# Tuning a nanobody against a bacterial DUF4406 protein

The target was a bacterial DUF4406 domain-containing protein.

Target sequence: MTTERTIYISLPISGRDPEEARQEADSVKHALSRQGYRPVSPFDICHGKHPQYADYICNDLRALADCDAIFMCQGWNASRGCRIEHKFAEEFGKRIIYQQAEE

Starting nanobody, numbered sequentially rather than by an antibody scheme: EVQLVESGGGLVQAGGFLRLSCELRGSSFSRSAMAWFRQAPGKEREFVAGMRKKAKYAEFVKGRFTISRDNAKSTVYLQMSSLKPEDTAIYFCARTYAFGRLSEEDFYDYWGRGTQVTVSS

All structures and binding effects here were computed, not measured.

## CDR2 and the target's acidic tail

The first trial made the changes R52N+K54N. The binder's R52 had formed a salt bridge with target E102, while K54 had only grazed target E103. With both applied, predicted binding was reduced, so the starting design remained the template, the best design so far. The variant had no reliable bound pose. Removing two positive charges beside an acidic tail was a plausible cause.

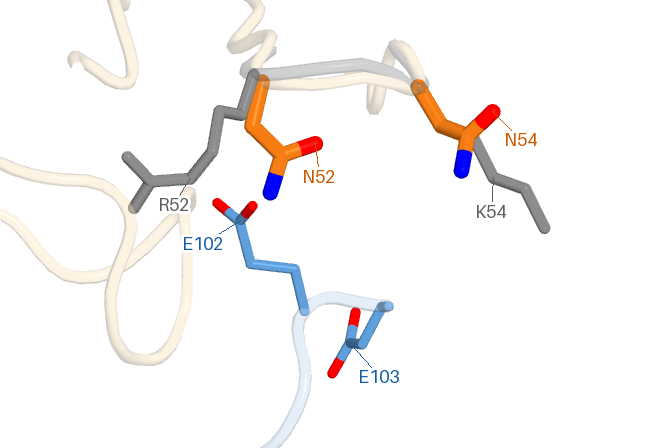
R52N+K54N overlaid on the earlier pose near target E102 and E103, with old side chains in gray, new ones in orange and target residues in blue. In every panel, a dashed line is a polar contact in that particular model; a bond that most other predictions lack is treated as absent in the text.

R52L changed only the arginine that had paired with target E102. Following this change, the target was expected to be bound less well than by the template. Again, no trustworthy pose emerged. Leucine offered bulk without charge, which suggested that the salt bridge mattered in both trials.

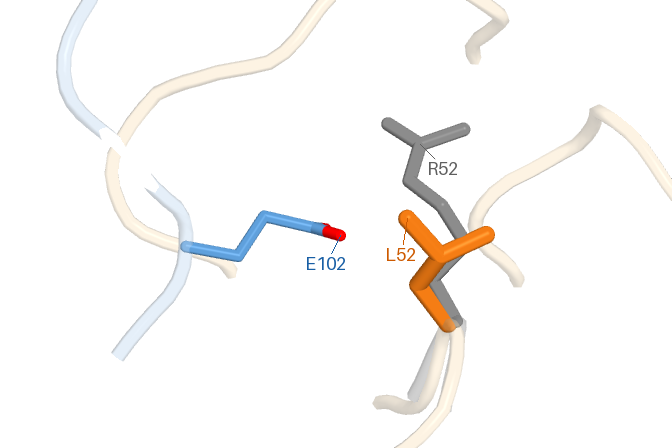
R52L overlaid on the earlier pose beside target E102.

## CDR3 and its neighbors along the target helix

F99R replaced a CDR3 phenylalanine that had rested against target Q74, Q99 and E102, with a backbone hydrogen bond to Q99. The change pushed predicted binding upward, and the variant became the template. The arginine kept the Q74 contact and the backbone bond, and an unfavorable approach between binder R31 and target R16 disappeared. A positive side chain may have suited the acidic surroundings, although it formed no new salt bridge.

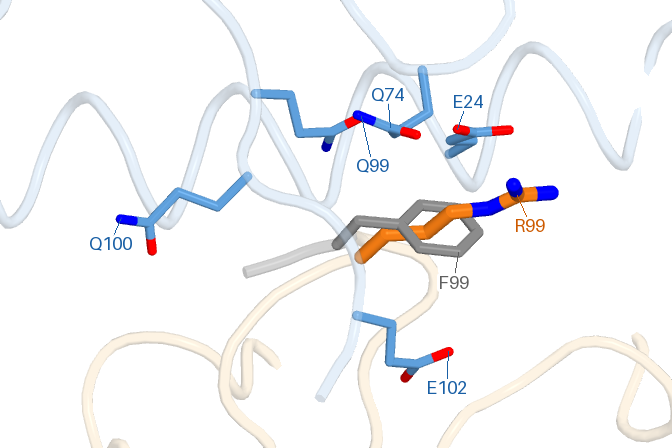
F99R among target E24, Q74, Q99, Q100 and E102.

Next came A98Q, at an alanine that had nestled against S27 and V28 of the target helix. Here, modelled binding got far worse, and the change was dropped. The nanobody could not be placed with confidence. Alanine probably fitted a space too tight for the longer, polar glutamine.

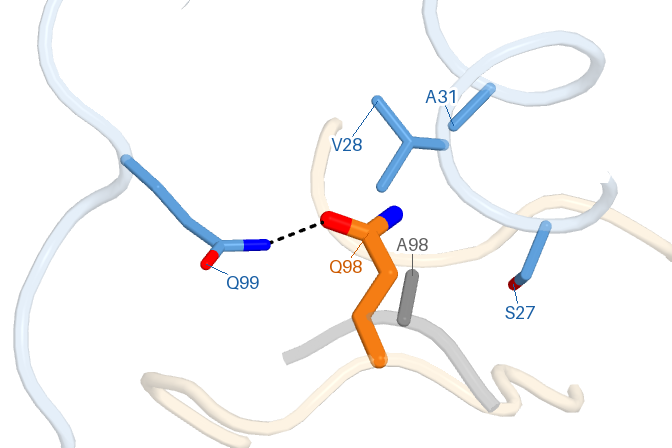
A98Q beside target S27, V28, A31 and Q99.

S28A+D109L paired changes in CDR1 and CDR3. Binder S28 had made no consistent contact, whereas D109 had hydrogen-bonded to target S27 and leaned on both it and H30. Predicted binding went down, leaving the template as it was. L109 lay against target D26, S27 and H30 without the hydrogen bond, and A28 just brushed target D17 and Q23. The missing bond was a likely cost, though this trial could not separate the two changes.

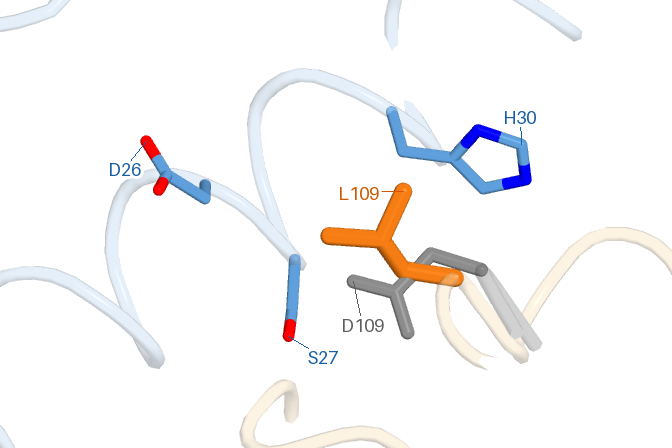
D109L against target D26, S27 and H30.

G100R put a long side chain on a binder glycine that had only skimmed target Q100, E102 and E103. With it applied, computed binding was sharply reduced, and the glycine stayed. There was no dependable pose to inspect. Despite the acidic neighbors, arginine may have lacked room, or the loop may have needed a backbone shape that glycine adopts more easily.

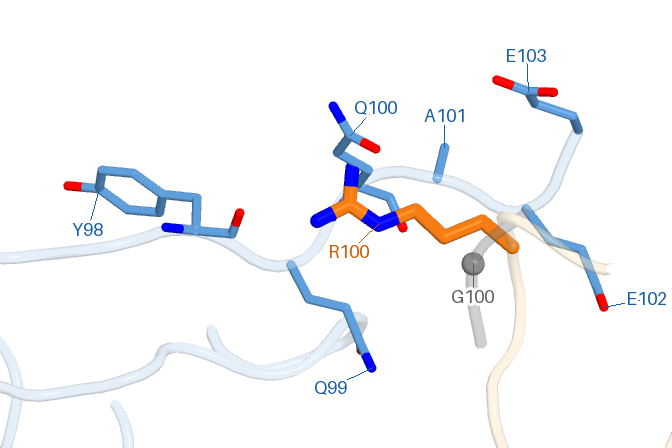
G100R overlaid on the earlier pose beside target residues Y98 through E103.

R31T+R99N exchanged two binder arginines. R31 had formed a salt bridge with target E20, and R99 had touched target Q74 and made a backbone bond to Q99. Following these changes, the target was predicted to be bound far less well than by the template. The bound arrangement was uncertain. Losing two positive charges against an acidic surface was a reasonable explanation, but neither change could be blamed alone.

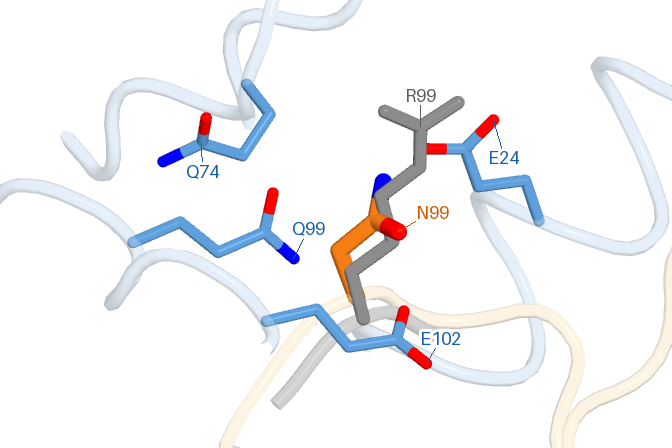
R99N near target E24, Q74, Q99 and E102.

T96H altered a CDR3 threonine that had made only glancing contact with target S27. Basically, it pushed predicted binding steeply downward, and it was not kept. No convincing pose was available to explain why. The larger histidine ring might have crowded the helix or disturbed the shape of CDR3.

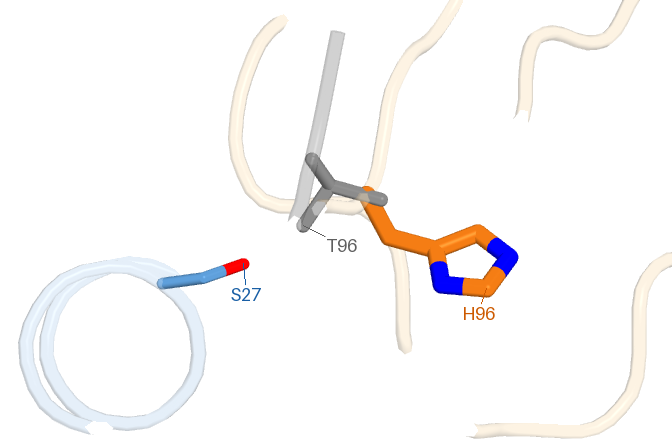
T96H next to target S27.

Y97L replaced a binder tyrosine that had lain against target Q23 and E24, with a backbone hydrogen bond to target S27. This time, modelled binding got far better, and the variant became the template, carrying F99R with it. Leucine preserved the same contacts. Elsewhere, binder G26 gained a backbone hydrogen bond to target Q23, and binder R31 regained a salt bridge with target E24, though it also moved close to target R16 again. The smaller side chain perhaps let CDR1 settle more snugly against the helix.

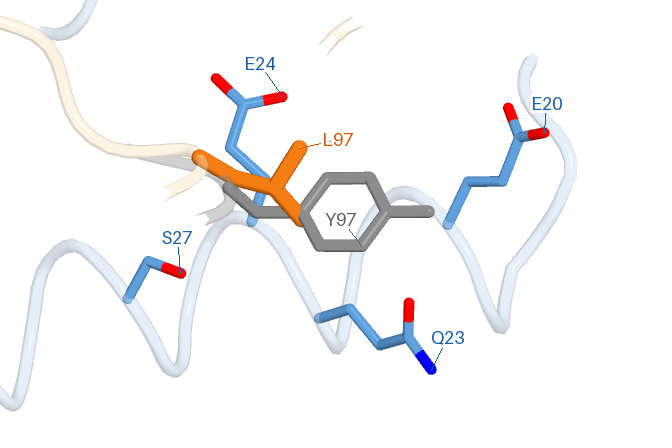
Y97L alongside target E20, Q23, E24 and S27.

R95I+R99Y changed two CDR3 arginines. R95 had scarcely reached target S27, while R99 in this template had contacted target Q74, Q99 and E102. What happened to predicted binding was that it fell a long way, so both arginines stayed. No pose was reliable enough to read. The result fitted a preference for arginine at binder position 99, but R95 might equally have been supporting the loop.

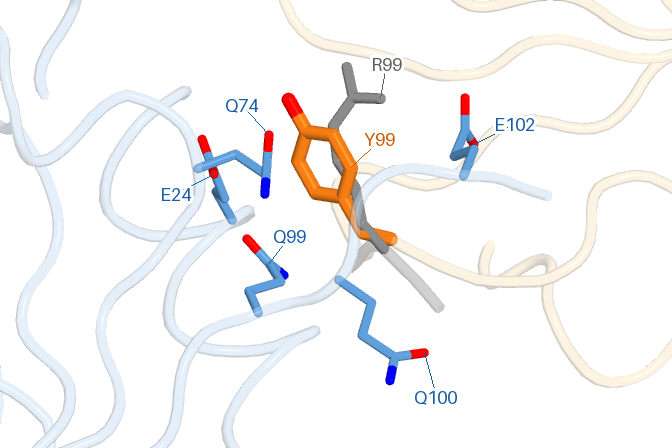
R99Y among target E24, Q74, Q99, Q100 and E102.

D109A trimmed the binder aspartate that had hydrogen-bonded to target S27 and rested on H30. With this change applied, expected binding was greatly reduced, and the template stood. Alanine still touched both residues but lost the hydrogen bond, and the bond from binder G26 to target Q23 went too. New hydrogen bonds from binder S28 to target E20 and binder R95 to target Q23 did not compensate. Together with the leucine trial, this suggested that position 109 needed its polar interaction as well as packing.

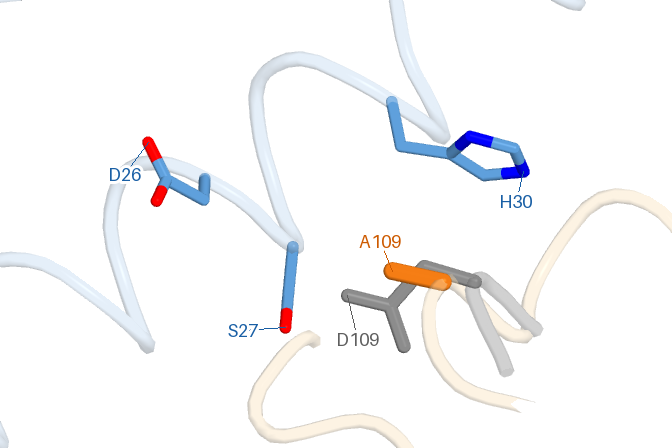
D109A against target D26, S27 and H30.

## Around CDR1 and the start of the helix

G26R added a side chain to a binder glycine that had made a backbone hydrogen bond to target Q23. Following the change, the target was predicted to be bound about as well as by the template, which was retained. R26 made the same backbone bond and nothing more, so its side chain apparently contributed little.

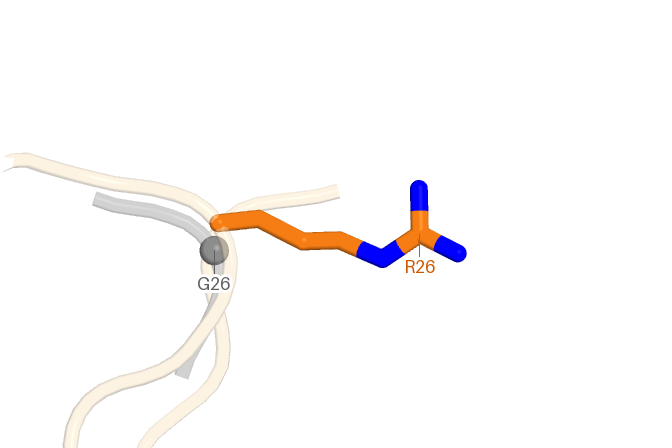
G26R, with no target residue close enough to be drawn.

S27R replaced the binder serine that had hydrogen-bonded to target Q23. It pushed computed binding downward and was set aside. The arginine formed a salt bridge with target D17 and lay against E19, but target Q23 lost its bonds to binder positions 26 and 27. The new charge pair seemed to be worth less than the hydrogen bonds it displaced.

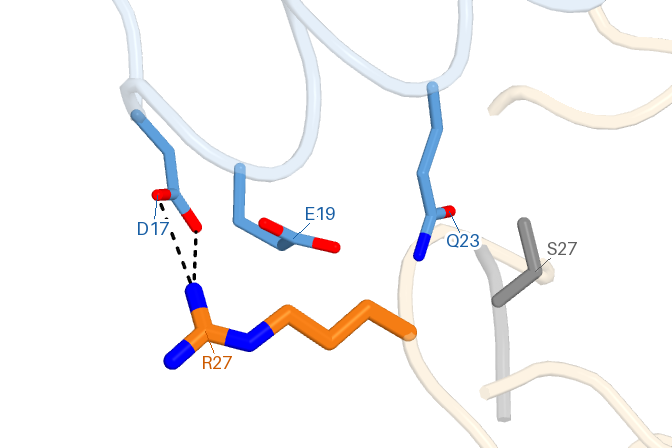
Binder S27R near target D17, E19 and Q23.

L97F+R99F placed two aromatic rings in CDR3. L97 had sat against target Q23 and E24 with a backbone bond to target S27, and R99 had touched target Q74, Q99 and E102. When it came to this pair, predicted binding got much worse, and neither change was kept. Both rings maintained those contacts, and F97 also reached target E20, but binder G26 lost its bond to target Q23. Both positions had earlier benefited from giving up a ring, so either change could have contributed.

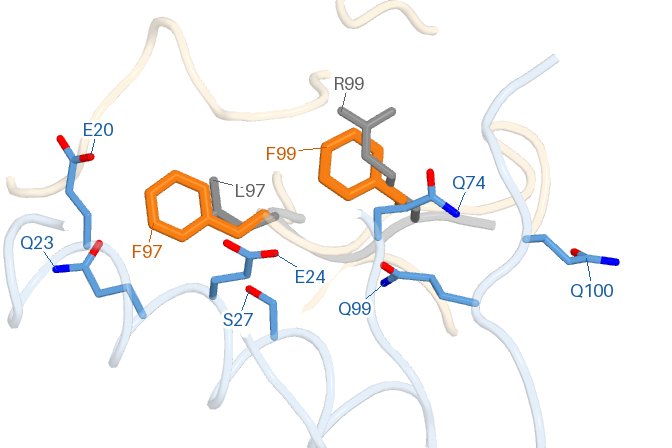
L97F+R99F with target residues including E20, Q23, E24, Q74 and Q99.

G26R+S28Y combined two CDR1 changes near target Q23, which G26 had held through a backbone bond and S28 had hardly touched. Predicted binding went up, and the pair entered the template. R26 kept the backbone bond, while Y28 hydrogen-bonded to target D17 and spread across E19, E20 and Q23. Since G26R alone had been neutral, the tyrosine probably supplied the gain, with a ring to cover the helix and a hydroxyl suited to its polar surroundings.

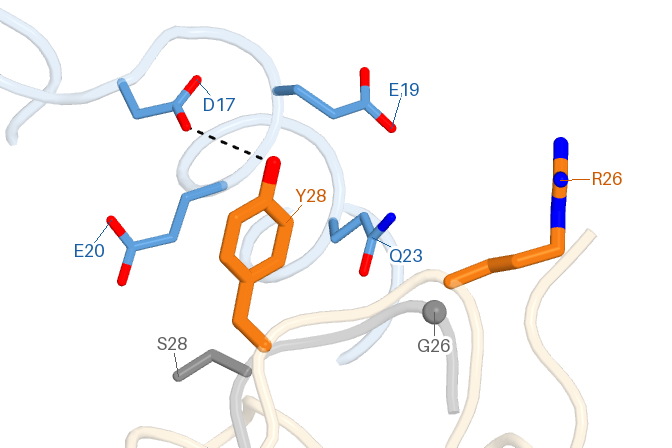
G26R+S28Y beside target D17, E19, E20 and Q23.

R31Y swapped out the binder arginine that had packed against target E20 and formed a salt bridge with it. With tyrosine in place, modelled binding was reduced, so the template kept R31. The ring still touched E20 but could not pair with its charge, which was the likely cost.

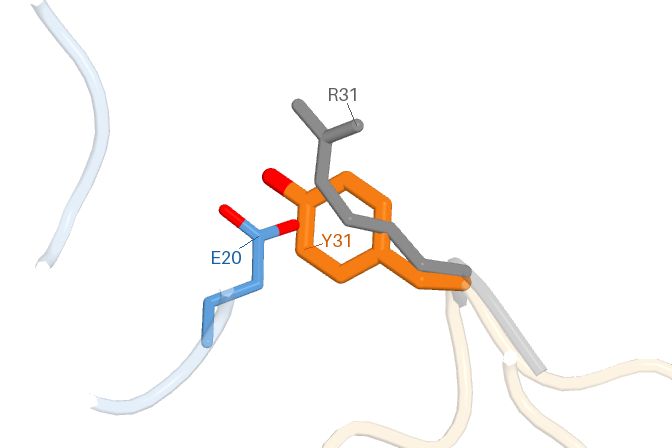
R31Y next to target E20.

## The interface as a whole

The best design was the one carrying G26R+S28Y+Y97L+F99R. It was predicted to bind far better than the starting nanobody, and its interface was modelled with confidence.

Final sequence: EVQLVESGGGLVQAGGFLRLSCELRRSYFSRSAMAWFRQAPGKEREFVAGMRKKAKYAEFVKGRFTISRDNAKSTVYLQMSSLKPEDTAIYFCARTLARGRLSEEDFYDYWGRGTQVTVSS

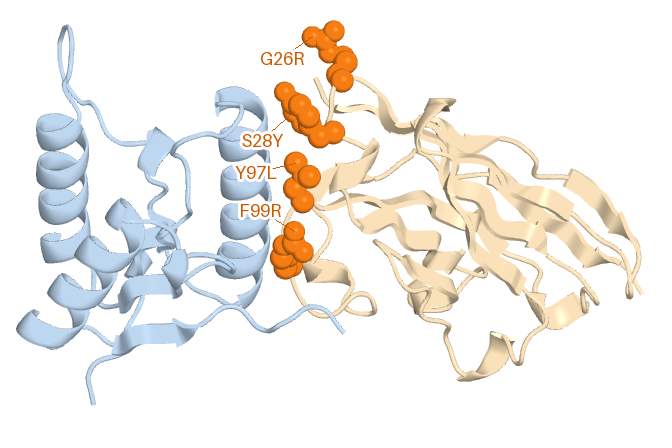
The final complex, with the target in pale blue, the binder in pale orange and the side chains that differ from the start as orange spheres.

Along the target helix, the predictions favored a close fit secured by hydrogen bonds. In CDR1, that meant serine at 27 and an undisturbed backbone at 26 for target Q23, plus tyrosine at 28 for the patch around target D17 and E20. In CDR3, it meant leucine rather than an aromatic ring at 97, a small alanine at 98, and aspartate at 109 to bond with target S27. Binder D106 and Y108 also held target R34 and H30, respectively, though neither was varied.

Around the acidic patches, the predictions favored positive side chains in particular places: binder R31 for target E20, R52 for target E102, and R99 beside target Q74 and Q99. Binder K56, also untested, paired with target E103. The changes to avoid were removing those arginines, adding bulk at binder positions 96, 98 or 100, and trading the hydrogen bonds to target Q23 or S27 for a new salt bridge or more hydrophobic contact.